# Mutating a nanobody against the heme-degrading monooxygenase HmoA

The target was the heme-degrading monooxygenase HmoA from Pseudomonadota.

Target sequence: MIATIWRFRVRPEMATEFARAYGPRGDWVHLFERAPGYAGTELLKLHGEPATWLTIDRWQSEAHYAHAKASLADEYAALDRRCEAYTYDETWLGLHTVID

Starting nanobody, numbered sequentially rather than by an antibody scheme: QVQLVESGGGLVQPGGSLRLSCAASGFDFSAYAMNWVRQPPGKGLEWVSGIAKRNGQTTYADSVEGRFTIIRDNDKKMVYLQMTSLKTEDTAVYYCAKDPFPGPPSPGYLGYLDSEGQGTQVTVSS

This is the structural model for those sequences.
């Protein structure tokens, strides 16, 4: 099991749209769940910093994630482009091994 | 039609410098991270360096960190690789590639990167 983690700075006026798109029933989950080995997304909001949110996307293996990236690349780019208006910063916090 | 045209390669001595260029067209350049990958003689692709689309954050393979600098110019749709302190093991064909995904591409993903160009040959020999 691996996880990729993002940190976002969300524009206050777009917080509802961001939460809808990035949440457990949102556009990103709908995209990723089409690929074998997708294991869900968590959307977290940082206490005391209302603009700061995290996503944690889980995949069964690095090989599943690599195949998903190859098969979803164009749709990922298009969705990411549409979502740019929700945030003023995004930082990738890396690929992680989930320790049981 | 996506086009990535690499140039600036050549023959240099160890310790020398080169600047590679990549001209991009046919896609929304600012929507992608850009990477340099290389193929040494008789070997598979290896990732060299990447630069993020929004914040310009750069990443480097351990073997080139401190010697190579990746630069992007969104207005000109150009990516550059400034190489210094070149070594014989830097000999390879160099390709640029676009990637919508973050971070250094893993070995399992590297073969899926969109590198459409012919590449540019860098040869480091004494």
């Amino acid at each position: 099991m691996i996880a990729t983690i993002w940190r976002f700075r969300v524009r206050p006026e777009m917080a509802t749209e961001f939460a809808r798109a990035y949440g457990p029933r949102g556009d990103w989950v709908h995209l990723f769940e089409r690929a074998p080995g997708y294991a869900g997304t968590e959307l977290l909001k940082l206490h005391g910093e209302p603009a700061t949110w995290l996503t944690i996307d889980r995949w069964q293996s690095e090989a599943h994630y690599a195949h998903a990236k190859a098969s979803l690349a164009d749709e990922y780019a298009a969705l990411d482009r549409r979502c740019e208006a929700y945030t003023y910063d995004e930082t990738w916090l890396g690929l992680h091994t989930v320790i049981d | 039609q996506v086009q990535l045209v690499e140039s600036g390669g050549g023959l240099v001595q160890p310790g020398g410098s080169l600047r590679l260029s990549c001209a991009a067209s046919g896609f929304d350049f600012s929507a992608y991270a850009m990477n340099w990958v290389r193929q040494p003689p008789g070997k598979g692709l290896e990732w060299v360096s990447g630069i993020a689309k929004r914040n310009g954050q750069t990443t480097y393979a351990d073997s080139v960190e401190g010697r190579f600098t990746i630069i992007r110019d969104n207005d000109k749709k150009m990516v550059y690789l400034q190489m210094t302190s070149l070594k014989t093991e830097d000999t390879a064909v160099y390709y640029c590639a676009k990637d919508p995904f973050p971070g250094p591409p893993s070995p399992g993903y590297l073969g899926y990167l969109d590198s459409e160009g012919q590449g540019t040959q860098v040869t480091v020999s004494s």

All structures and outcomes here came from computational predictions of the interface, not from measurements.

## Round 1: G103A

G103A was predicted to strengthen binding and became the reference. The binder's glycine had only grazed target W92, whereas alanine rested against both W6 and W92, plausibly filling a little space beside those rings. The pose also shifted, with binder K53 gaining a salt bridge to target E84 and binder D28 losing its own to R81, so the methyl group's packing may not have been the whole cause.

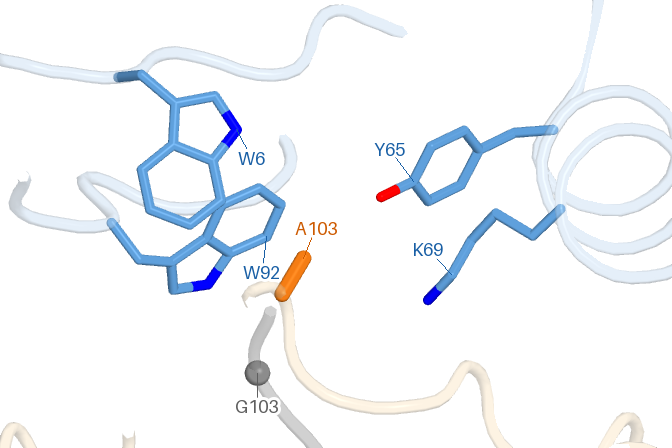
G103A, with the old residue in gray, the new one in orange, and target W6, Y65, K69 and W92 in blue. Throughout, dashed lines are the polar contacts of just the one model drawn; some don't hold up in repeat predictions, and the text doesn't count them.

## Round 2: F101N

With F101N, computed binding went down sharply. Binder F101 had lain against target K69, A73 and Y76, and the mutant could not be placed reliably. A small polar amide probably could not replace the ring's broad nonpolar surface. The reference stayed.

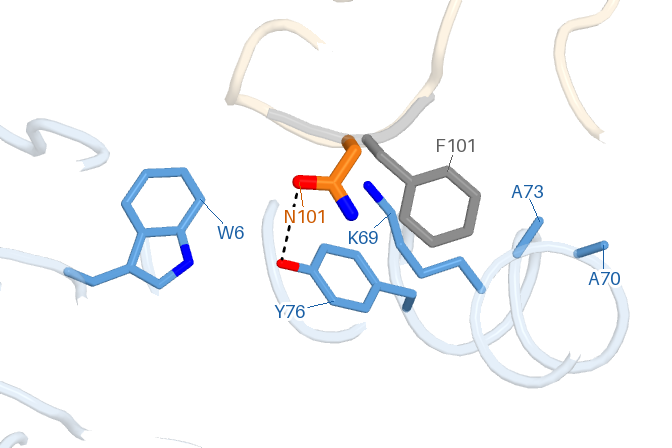
F101N with target W6, K69, A70, A73 and Y76.

## Round 3: K53N + N55R + F101M

K53N + N55R + F101M was far inferior by the score and was dropped. In the reference, binder K53 formed salt bridges with target D80 and E84, binder N55 hydrogen-bonded to T91 and the E90 backbone, and binder F101 supplied aromatic packing. No dependable pose emerged, and the blame could not be assigned to any one mutation.

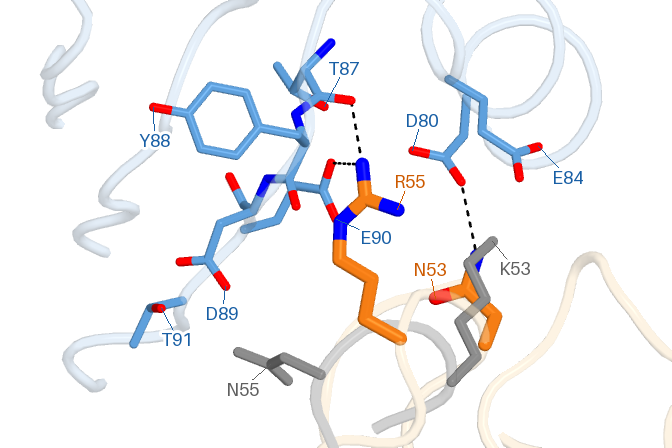
K53N and N55R with target D80, E84, E90 and T91.

## Round 4: F101W

Predicted affinity fell with F101W, so phenylalanine stayed. Tryptophan kept the contacts with target K69, A73 and Y76, reached F32 and hydrogen-bonded to the K69 backbone. Meanwhile, binder A103 came away from target W6. That loss may have outweighed the gains, though the contacts did not clearly explain the decline.

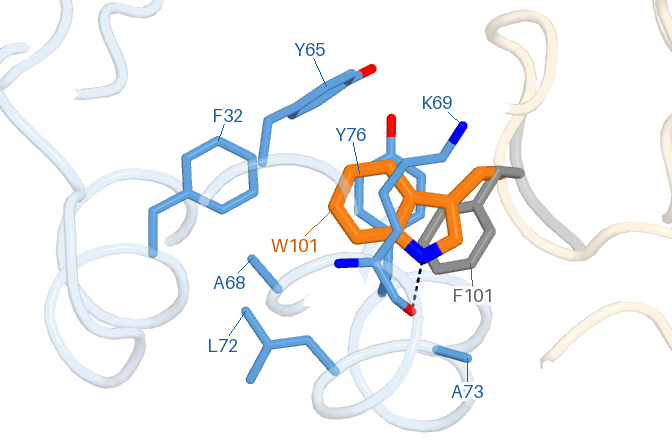
F101W with target F32, K69, A73 and Y76.

## Round 5: S106F

The modelled interface deteriorated greatly with S106F, which was discarded. Serine had hydrogen-bonded to target E62, while phenylalanine gave up that bond and spread across E62, Y65, A66 and L95. The salt bridge from binder K53 to target E84 also disappeared. Covering a carboxylate with a ring that offers no hydrogen bond may have cost more than the extra packing returned.

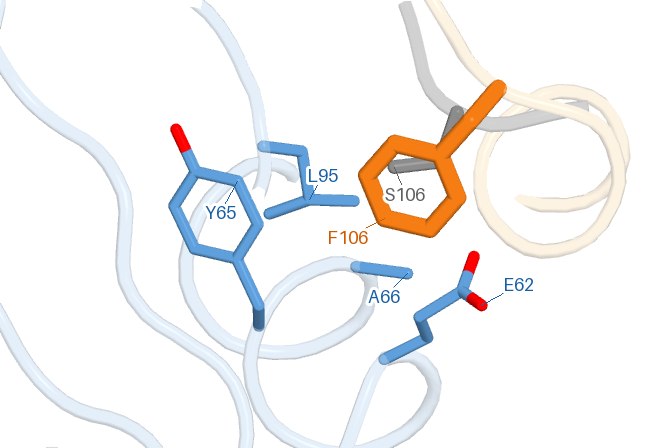
S106F with target E62, Y65, A66 and L95.

## Round 6: Y112I

Y112I was predicted to weaken binding substantially and was not kept. Tyrosine had only brushed target K69 and A70, and isoleucine actually settled onto A70. However, the pose moved, separating binder K53 from target E84 and binder F101 from target A73. The damage may therefore have come from the wider rearrangement.

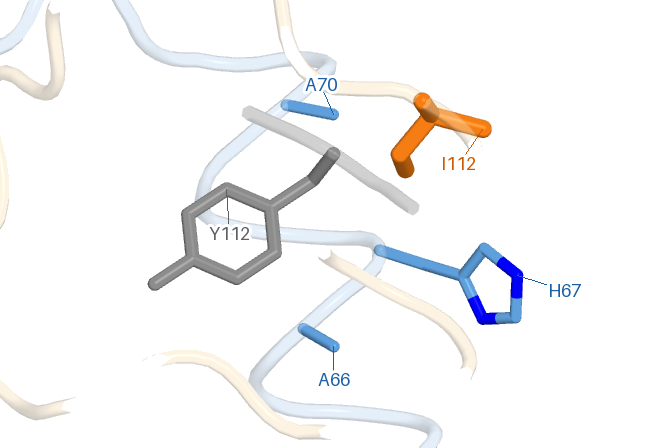
Y112I with target A66, H67 and A70, the old binder overlaid on the new pose.

## Round 7: F101N + P107L + Y112L

Computed binding went far down with F101N + P107L + Y112L, leaving the reference unchanged. Binder P107 had been at the fringe of target E62, and binder Y112 at the fringe of K69 and A70. The mutant had no trustworthy pose to inspect. F101N alone had produced the same result, so this round said little about either leucine.

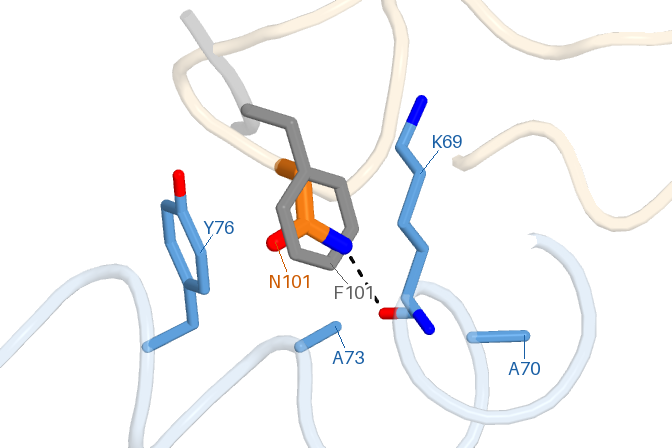
F101N with target K69, A70, A73 and Y76.

## Round 8: F101W + A103G + P104S

F101W + A103G + P104S was inferior by the score and was set aside. In a shifted pose, binder W101 met target F32, A68, K69 and Y76. Glycine gave up alanine's packing against target W6 and W92, while serine touched W6 but lacked proline's contact with W92 and its backbone hydrogen bond to K69. A looser hold on the target's tryptophans may have contributed.

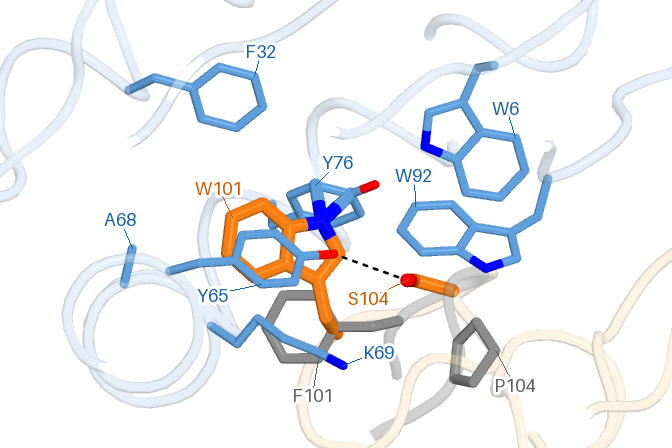
F101W and P104S with target W6, F32, K69, Y76 and W92.

## Round 9: F101W + P102F + G108V

The modelled interface improved with F101W + P102F + G108V, and all three mutations entered the reference. Binder W101 nestled among target F32, Y65, K69 and Y76 and hydrogen-bonded to the K69 backbone. Binder F102 covered target W6 and W92, where proline had met W6 and Y76. Valine reached target A66, where glycine had made no lasting contact.

The pose shifted too, giving binder R54 salt bridges to target D80 and E84. Since F101W alone had been unfavorable, the gain presumably depended on one or both of its companions.

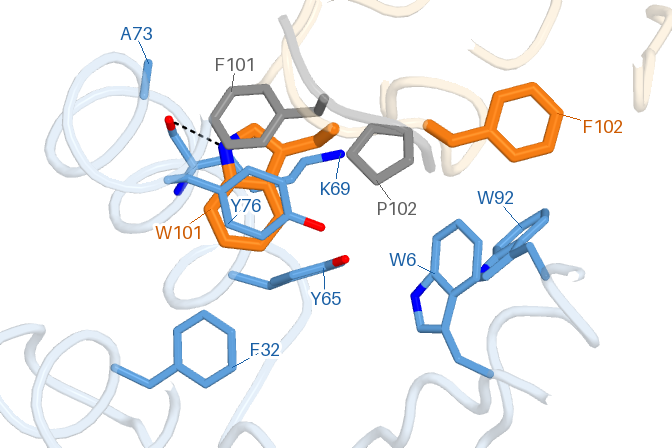
F101W and P102F with target W6, F32, Y65, K69, Y76 and W92.

## Round 10: K53H

Predicted affinity fell steeply with K53H, so lysine was retained. Its salt bridge to target D80 became a hydrogen bond, and binder W101 lost its bond to the target's K69 backbone. Histidine is shorter and mostly uncharged at neutral pH, which likely made it a poorer partner for this acidic patch.

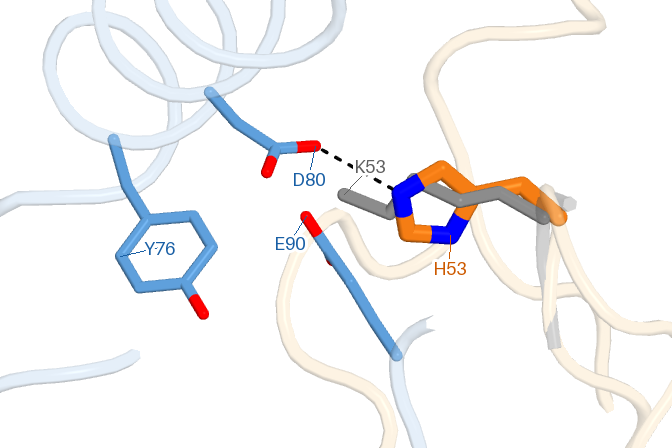
K53H with target Y76, D80 and E90.

## Round 11: P100G

P100G was markedly inferior by the score and was rejected. Proline had pressed against target A73, Y76 and A77, while glycine hardly reached that helix. New salt bridges from binder K98 to target D74 and binder D99 to target K69 did not compensate. The proline ring probably provided both a snug nonpolar fit and a stiffer loop.

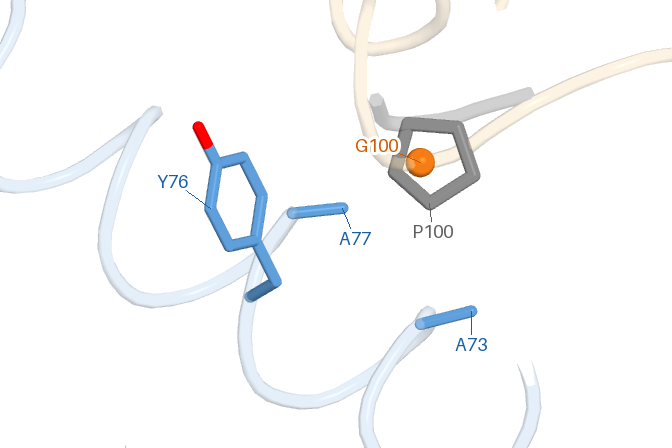
P100G with target A73, Y76 and A77.

## Round 12: N55S + P100Y + F102W

N55S + P100Y + F102W was predicted to weaken binding greatly, and the reference held. Serine lost asparagine's hydrogen bond to the target's E90 backbone. Tyrosine kept proline's contacts with target A73 and A77 but not Y76, and tryptophan met the same W6 and W92 as phenylalanine. The lost bond and the missing proline were plausible causes, but no mutation was isolated.

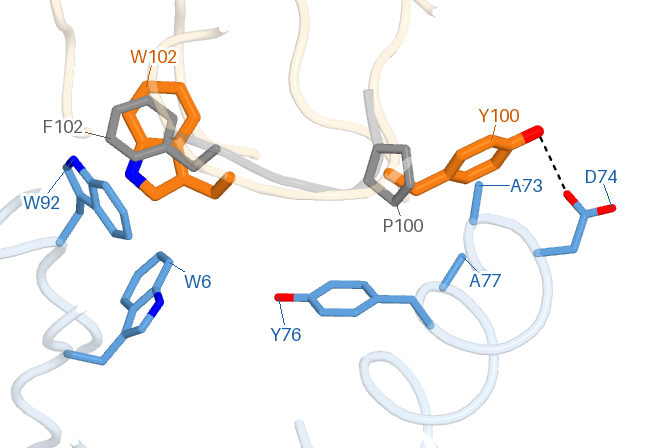
P100Y and F102W with target W6, A73, Y76, A77 and W92.

## Round 13: A103G

Predicted affinity rose sharply with A103G, making this reversal of round 1 the new reference. Alanine had leaned on target W92 and glycine only skimmed it, so the contacts did not explain the gain. Perhaps the methyl group helped beside binder P102, but once F102 covered the target's tryptophans, glycine's backbone freedom was worth more.

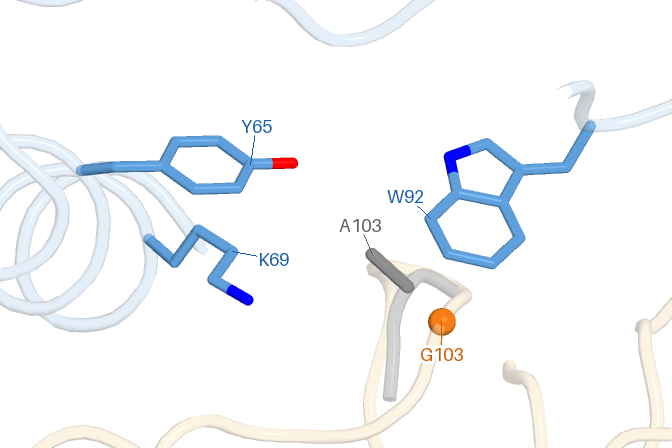
A103G with target Y65, K69 and W92.

## Round 14: V108A + Y109Q + Y112L

With V108A + Y109Q + Y112L, the modelled interface deteriorated severely, and none of the three was kept. Alanine largely withdrew from target A66, and glutamine held A66 and K69 but lost A70. Leucine gave up tyrosine's hydrogen bond to target H67 and its packing against H67 and A70. Together, the smaller side chains seemed to leave this helix poorly covered.

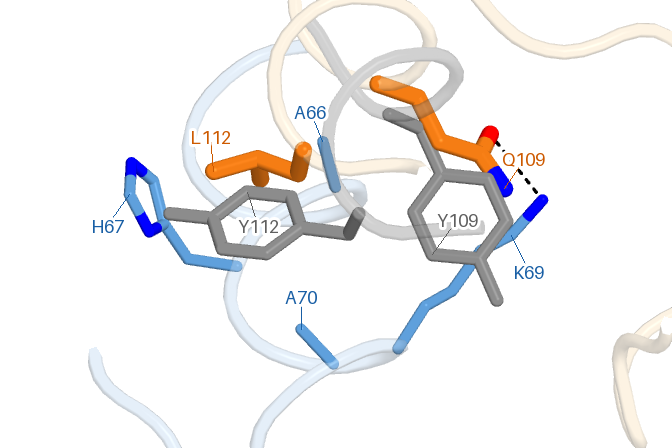
Y109Q and Y112L with target A66, H67, K69 and A70.

## Round 15: A31G + S106F + V108G

Computed binding went down with A31G + S106F + V108G, so the reference stood. Binder position 31 was marginal before and after. Phenylalanine extended serine's contact with target E62 to Y65 and L95, but binder G108 no longer reached target A66, and binder Y112 lost its hold on H67. The earlier S106F result made that mutation a suspect, though not a proven cause here.

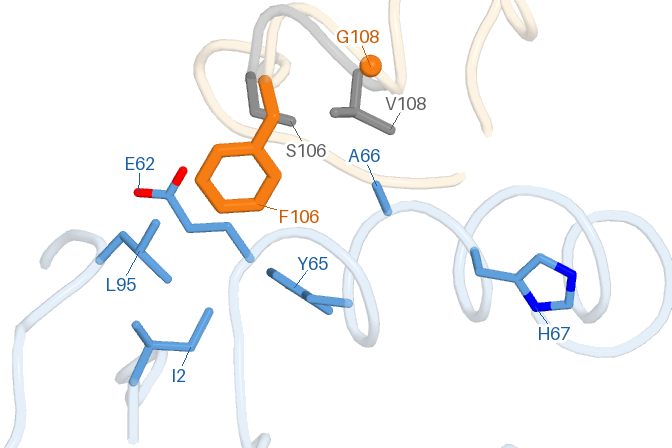
S106F and V108G with target E62, Y65, A66, H67 and L95.

## Round 16: V108D

V108D left predicted affinity about the same, and valine stayed. Aspartate made only glancing contact with target A63 and A66, and binder Y112 lost its hydrogen bond to target H67. This suggested that neither that bond nor valine's packing against A66 was essential.

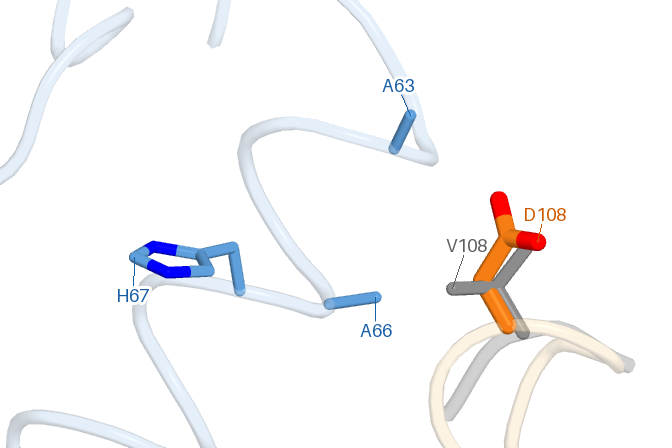
V108D with target A63, A66 and H67.

## The overall best design

The best design came from round 13 and was far superior to the start by the score, with a confidently predicted interface. Its net mutations were F101W + P102F + G108V.

Final sequence: QVQLVESGGGLVQPGGSLRLSCAASGFDFSAYAMNWVRQPPGKGLEWVSGIAKRNGQTTYADSVEGRFTIIRDNDKKMVYLQMTSLKTEDTAVYYCAKDPWFGPPSPVYLGYLDSEGQGTQVTVSS

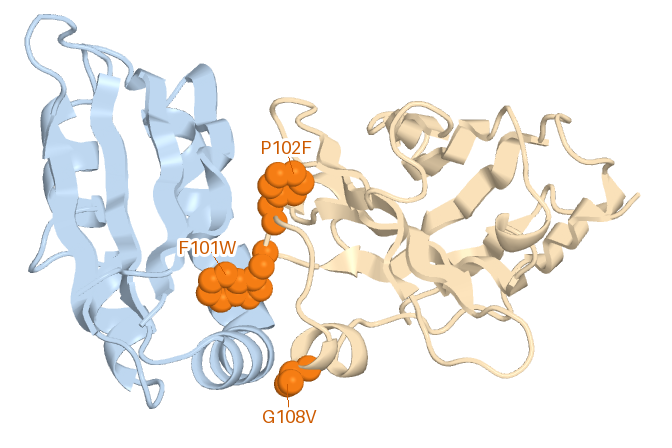
The whole final complex, with the target in pale blue, the binder in pale orange and the side chains that differ from the start as orange spheres.

## What HmoA wants from a binder

The predictions favored a nonpolar, aromatic core in the binder: P100 against target A73 and A77, W101 among target F32, Y65, K69 and Y76, and F102 over target W6 and W92. Tryptophan at 101 came out ahead only alongside F102 and V108, and in that setting glycine was strongly preferred to alanine at 103.

Around this core, they favored a positive side chain at binder position 53, facing target D80. Binder R54 also paired with the acidic patch and N55 bonded to the target's E90 backbone, though neither was tested alone. Binder tyrosines at 109 and 112 covered the target helix from A66 to A70, and serine suited position 106 beside target E62. Binder position 108 accepted either valine or aspartate.

The predictions disfavored glycine at binder position 100, asparagine at 101, histidine at 53, phenylalanine at 106 and isoleucine at 112, even where those changes brought new contacts.